The target is a PAS domain-containing protein from Pseudomonadota.

Target sequence: MQSFDAISTAALHGMDDAGLDALSYGVIGLDRNGLVVVYNATEAALAGLSRSRVVGGQFFDNIAQCMNNFMVAQRFEDEPELDAVIDFVLTLRMKPTPVKLRLLQTRDVPLRYVLVERDLAGR

Starting nanobody, numbered sequentially: EVQLVESGGGLVQAGGSLRLFCAASGFTVSSYEMAWLRQAPGKRREWVALINSNGITHYADSVKDRFTISRDNAKNTVSLQMNSLKPEDTAIYFCARKISSKKTLWGQGTQVTVSS

Predicted complex (target, then binder):
Amino acid sequence: MQSFDAISTAALHGMDDAGLDALSYGVIGLDRNGLVVVYNATEAALAGLSRSRVVGGQFFDNIAQCMNNFMVAQRFEDEPELDAVIDFVLTLRMKPTPVKLRLLQTRDVPLRYVLVERDLAGR
Amino acid sequence: EVQLVESGGGLVQAGGSLRLFCAASGFTVSSYEMAWLRQAPGKRREWVALINSNGITHYADSVKDRFTISRDNAKNTVSLQMNSLKPEDTAIYFCARKISSKKTLWGQGTQVTVSS
């Protein structure tokens, strides 16, 4: 099992679409220019955005502007080795959703990853 | 021309307080997310505090409950009140605004030194 807290950039990069779609958390993979390369089925379903509309788009500038800030987007620009979990409020489609974000980047993998785990604790 | 100018840095004893100021020109601070970041010797720049256009604030865990970001819309400034300062808070402090995901407006920075 490849848990939200333990999965590596190398493991994510080595997964096919079926493997990424089986994960219980959202996976967004970006190239170094911020274009969406990976958008797994879990994130598409929970964010309410289709993969076909997201892949190829500018993630922080056009799709998830709530993450275009110093807590998220700037960290990828500043930290070539990055592995951080932060509490965040996602405001996609004007609906605030508390999440955990895991920000992942290593020098030897070409994609940057944003992992999204929705908070179910409010039950 | 858009510009950020920081001031208020200096030398302070551990446990002391300082207030930093950031004067903005060429744009209105209340229309943007504004942030303070810091860079200690030999370390990467890290965000410290931010205030969004709606006035909602966020803090890095290392400064939470000790630092307060605020803005003065009449003076077009952002400030950082730093209380209970520790030697590990020693850094150059920068005021910043994002322009795009890859482009950021930075001030020149102001030095804060906390002696034990």

None of these binders has been made or tested; all structures and binding effects are predictions.

## Mutant 1

Q: Would changing the binder's Lys102 to Gly tighten or loosen its grip?

A: Loosen it, by prediction. In CDR3, Lys102 forms a salt bridge with target Glu77 and hydrogen-bonds to the backbone of target Arg32. Glycine has no side chain for either job and adds flexibility, which may explain why the mutant cannot be placed reliably.

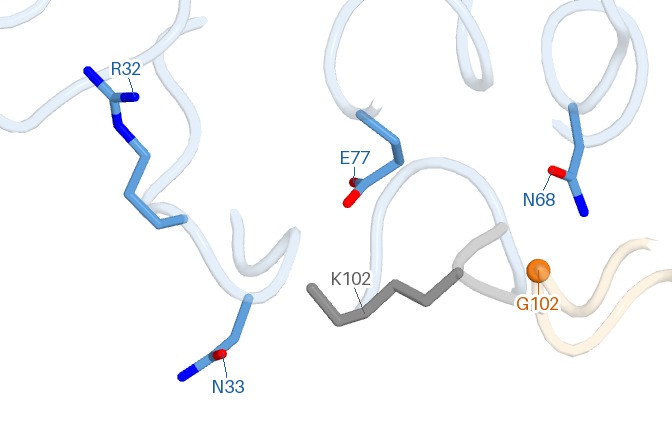
Lys102 to Gly, with the old side chain gray, the new residue orange, and target residues, including Arg32 and Glu77, blue. Dashes in these pictures mark polar contacts in a single prediction; the discussion ignores those that don't recur across predictions.

## Mutant 2

Q: How does combining Lys98 to Tyr, Lys102 to Asp and Thr104 to Asn compare with the baseline?

A: It probably underperforms. Binder Lys98 and Thr104 both touch target Phe70 and hydrogen-bond to Gln74, while Asp102 could repel target Glu77. The mutant's placement is uncertain, and no single edit can be blamed.

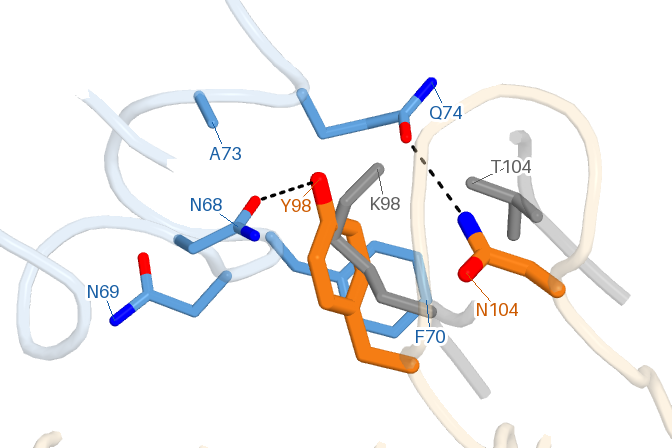
Lys98 to Tyr and Thr104 to Asn, beside target Phe70 and Gln74.

## Mutant 3

Q: Is Asn52 to Met likely to strengthen binding?

A: No, it is probably neutral. Neither side chain at this CDR2 position keeps lasting contact with the target, and the baseline stays.

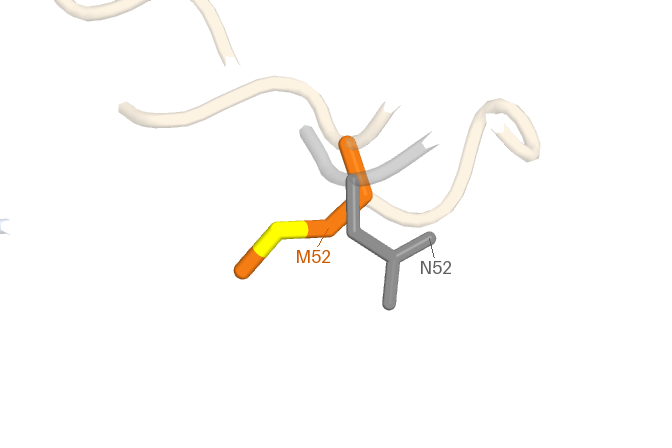
Asn52 to Met, with no target residue near enough to draw.

## Mutant 4

Q: Before I order Glu33 to His, Ser101 to Asn and Thr104 to Val together, do they hurt binding?

A: Yes, predicted binding suffers. Binder Glu33 only grazes the target, but Ser101 hydrogen-bonds to target Asp61 and Asn68, and Val104 lacks the hydroxyl that reaches target Gln74. Disturbing those bonds may contribute, though no dependable complex emerges.

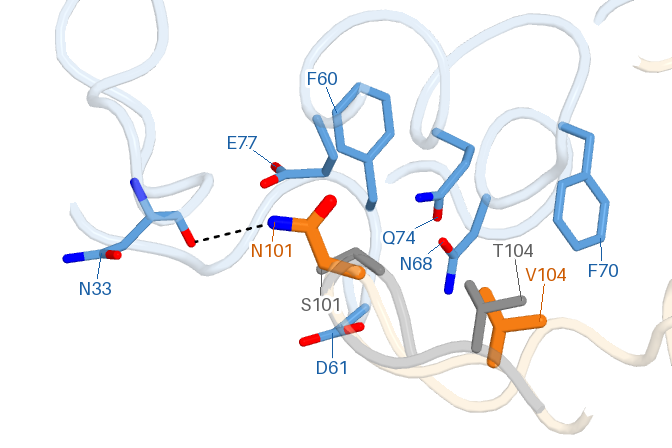
Ser101 to Asn and Thr104 to Val, near target Asp61, Asn68 and Gln74.

## Mutant 5

Q: Would Ala96 to Leu tighten or loosen the grip?

A: Loosen it greatly, the prediction says. Binder Ala96 sets its methyl group against target Phe70. The mutant finds no convincing fit, perhaps because leucine fills space the ring needs.

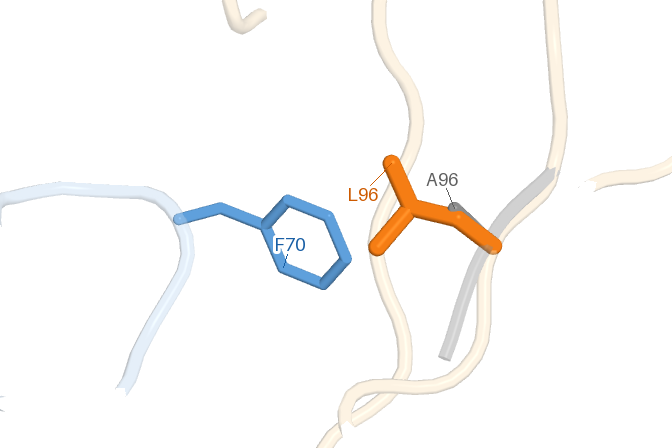
Ala96 to Leu, overlaid on the earlier design's pose beside target Phe70.

## Mutant 6

Q: How does Lys98 to Pro fare against the baseline?

A: It probably falls far short. Binder Lys98 lies against target Asn69 and Phe70 and hydrogen-bonds to Gln74. Proline cannot donate that bond and may distort CDR3; the resulting arrangement is unresolved.

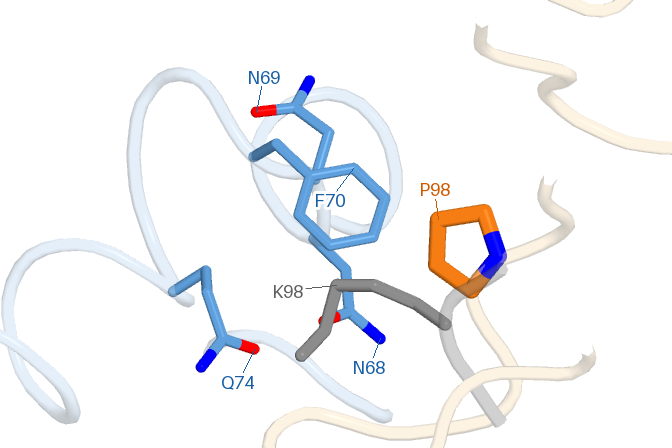
Lys98 to Pro, near target Asn69, Phe70 and Gln74.

## Mutant 7

Q: Is Ser100 to Ile likely to strengthen binding?

A: No, it probably weakens it sharply. Binder Ser100 only brushes target Asp61 and Asn68, and the mutant has no trustworthy placement, so contacts do not explain the loss. The loop may need a small residue here.

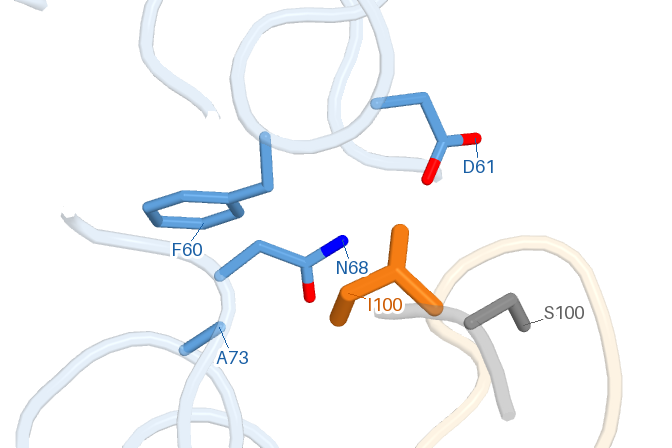
Ser100 to Ile, near target Asp61 and Asn68.

## Mutant 8

Q: Before Leu50 to Phe goes on the order sheet, does it hurt binding?

A: No, it is predicted to help, and becomes the baseline. In CDR2, leucine touches only target Met71, whereas the broader ring also covers Asn69 and Phe70, plausibly burying more surface. Binder Glu33 also settles against target Phe70, while Lys102 loses both its salt bridge to target Glu77 and its proximity to the like-charged Arg112.

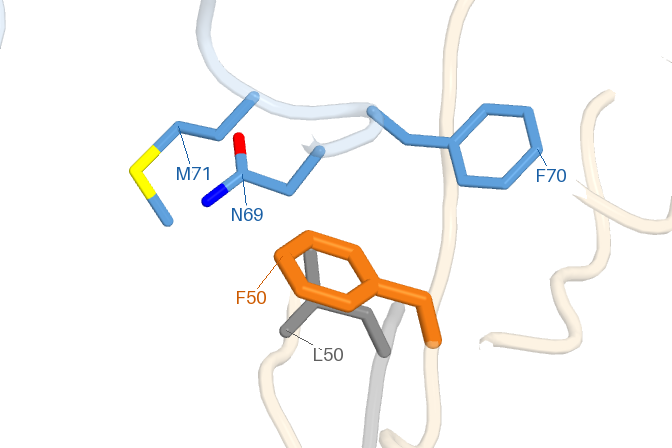
Leu50 to Phe, beside target Asn69, Phe70 and Met71.

## Mutant 9

Q: Would Phe50 to Ile with His58 to Phe tighten or loosen the grip?

A: Tighten it, as modelled, and both edits carry forward. Binder Ile50 keeps contact with target Phe70 and Met71 but gives up Asn69. Binder Phe58 meets target Met71 as histidine does; its less polar ring may suit methionine better, though the edits' contributions cannot be separated.

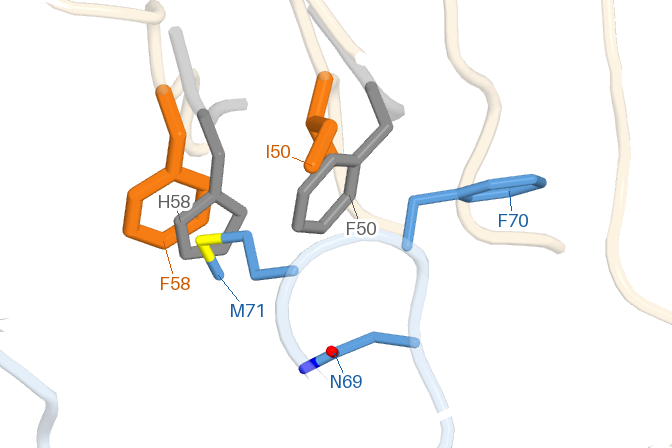
Phe50 to Ile and His58 to Phe, beside target Phe70 and Met71.

## Mutant 10

Q: How does combining Arg97 to Ile, Ser101 to Val and Lys102 to Pro compare with the baseline?

A: It probably underperforms badly. Binder Arg97 scarcely reaches target Phe70, but Ser101 hydrogen-bonds to target Asp61 and Asn68, and Lys102 now to target Asn33. Removing polar groups while stiffening the loop may explain why no clear binding mode appears.

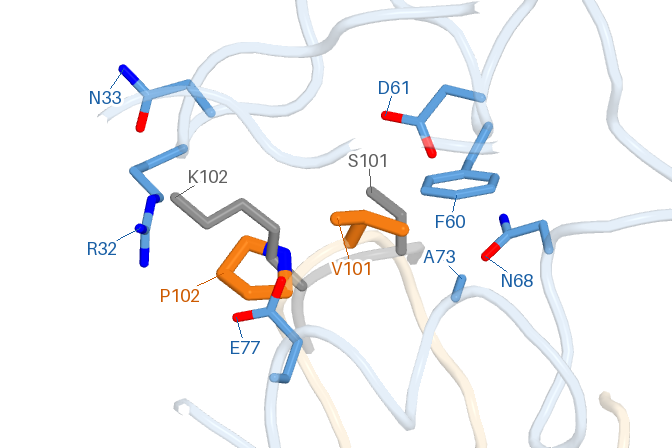
Ser101 to Val and Lys102 to Pro, near target Asn33, Asp61 and Asn68.

## Mutant 11

Q: Are Glu33 to Thr, Thr57 to Ile and Ser101 to Leu together likely to strengthen binding?

A: Yes, likely, and all three join the baseline. Binder Leu101 retains target Phe60 and a backbone bond to Asp61, trading serine's other hydrogen bonds for packing against Asn33, Ala73 and Glu77. That wider coverage may help, but is not tested alone. Binder position 33 still touches target Asn69, and position 57 has no lasting contact.

Elsewhere, binder Ile50 gains target Asn69, and binder Asn52 and Asn54 hydrogen-bond to target Cys66 and Thr91, respectively. Binder Arg44 leaves target Glu79, and Thr104 loses its bond to target Gln74.

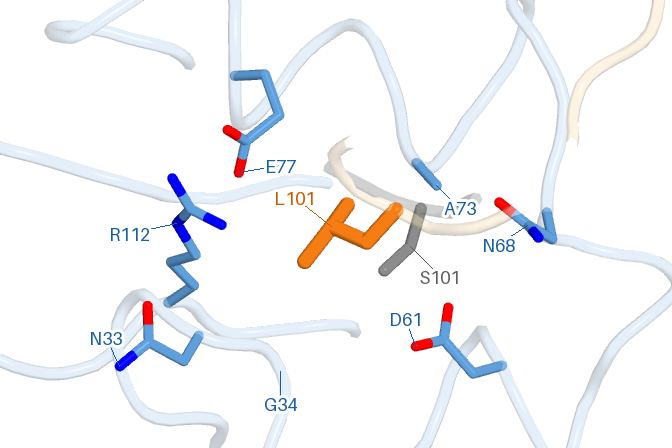
Ser101 to Leu, among target Asn33, Asp61, Ala73 and Glu77.

## Mutant 12

Q: Before I order Lys98 to His with Ser100 to Arg, does the pair hurt binding?

A: Yes, computed binding suffers severely. Histidine may not reproduce lysine's reach across target Asn68, Phe70 and Gln74, and arginine adds bulk near target Asp61. Without a reliable complex, either or both could be responsible.

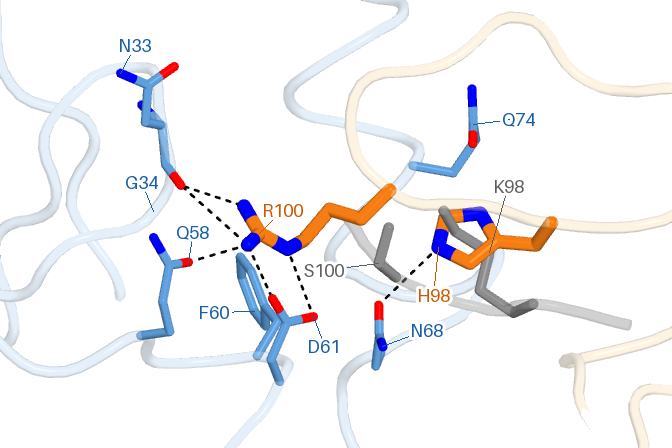
Lys98 to His and Ser100 to Arg, near target Asp61, Asn68 and Gln74.

## Mutant 13

Q: Would Ile50 to Leu, Asn52 to Met and Arg97 to Tyr together tighten or loosen the grip?

A: Probably tighten it, making this the baseline. Binder Met52 exchanges hydrogen bonds to target Cys66 and Asn69 for nonpolar contact with Cys66 and Phe88, and binder Phe58 gains target Val89. Leu50 touches only target Met71, Tyr97 skims target Phe70, and binder Asn54 loses its bond to target Thr91. Met52 alone appears neutral in mutant 3, so any benefit presumably depends on its surroundings.

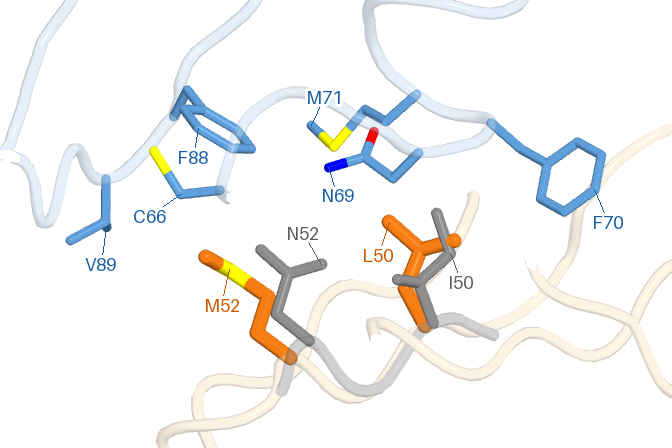
Asn52 to Met and Ile50 to Leu, near target Cys66, Met71 and Phe88.

## Mutant 14

Q: How do Ile99 to Val, Leu101 to Val and Thr104 to Asn together fare against the baseline?

A: They probably underperform it. The shorter Val101 contacts target Phe60 and Asp61 but loses Asn33, Ala73 and Glu77. Binder Val99 loses a faint touch on target Asn68, and Lys98 stops packing against target Gln74. Asn104 gains a hydrogen bond to that glutamine, apparently too little to compensate.

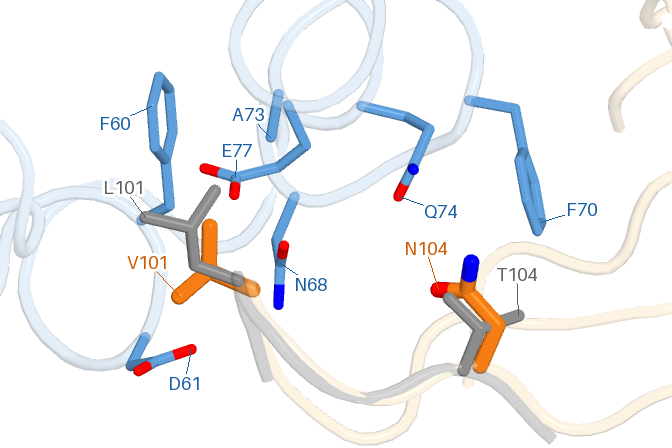
Leu101 to Val and Thr104 to Asn, near target Phe60, Ala73 and Gln74.

## Mutant 15

Q: Is Lys98 to Tyr alone likely to strengthen binding?

A: No, it probably weakens it greatly. Lysine runs along target Asn68, Asn69 and Phe70 and hydrogen-bonds to Gln74. A rigid ring may be unable to follow that path, and the mutant docks unconvincingly.

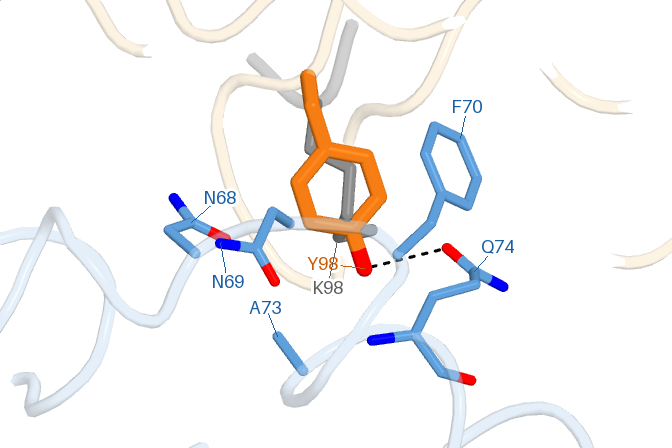
Lys98 to Tyr, beside target Asn68, Phe70 and Gln74.

## Mutant 16

Q: Before I order Ile56 to Leu, Phe58 to Leu and Ser100 to Asp together, do they hurt binding?

A: Yes, a large loss is predicted. Binder Ile56 rests on target Val89, and Phe58 spans target Met71, Phe88 and Val89. Leucines may fit this patch poorly, and Asp100 could repel target Asp61, but the mutant's position is too uncertain to tell.

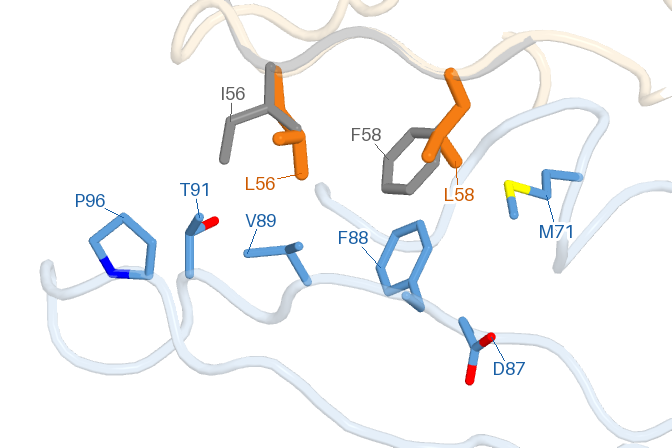
Phe58 to Leu and Ile56 to Leu, overlaid on the earlier pose near target Met71, Phe88 and Val89.

## Mutant 17

Q: Would Leu50 to Ile with Tyr97 to Trp tighten or loosen the grip?

A: Neither, likely, so the baseline stands. Either isomer at binder position 50 touches target Met71, and Trp97 makes no persistent contact. Binder Lys98 gains a backbone hydrogen bond to target Asn68, while Thr33 loses target Asn69.

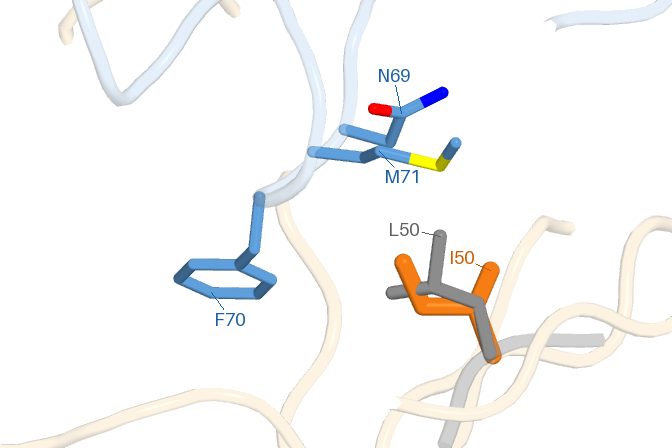
Leu50 to Ile, beside target Asn69, Phe70 and Met71.

## The resulting design

Mutant 13 is the best overall, with a confidently modelled interface and far better predicted binding than the start. It carries Glu33 to Thr, Asn52 to Met, Thr57 to Ile, His58 to Phe, Arg97 to Tyr and Ser101 to Leu; position 50 is leucine again.

Final sequence: EVQLVESGGGLVQAGGSLRLFCAASGFTVSSYTMAWLRQAPGKRREWVALIMSNGIIFYADSVKDRFTISRDNAKNTVSLQMNSLKPEDTAIYFCAYKISLKKTLWGQGTQVTVSS

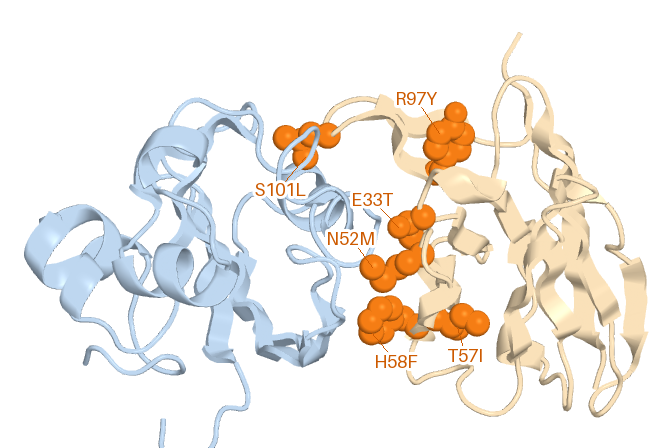
The final complex, with the target pale blue, the binder pale orange and side chains that differ from the start as orange spheres.

## What this target wants

The predictions favor a largely nonpolar cradle for target Phe70, formed by binder Ala35, Leu37, Trp47, Ala96, Thr104 and Trp106. Beside it, they favor hydrophobic binder residues at 50, 52, 56 and 58, covering target Cys66, Met71, Phe88 and Val89. Position 50 accepts leucine, isoleucine or phenylalanine.

In CDR3, they favor Lys98 reaching target Gln74, Leu101 spanning target Phe60 and Ala73, and Lys102 near target Arg32 and Glu77, although its salt bridge seems dispensable. They argue against replacing either lysine or enlarging binder Ala96 or Ser100.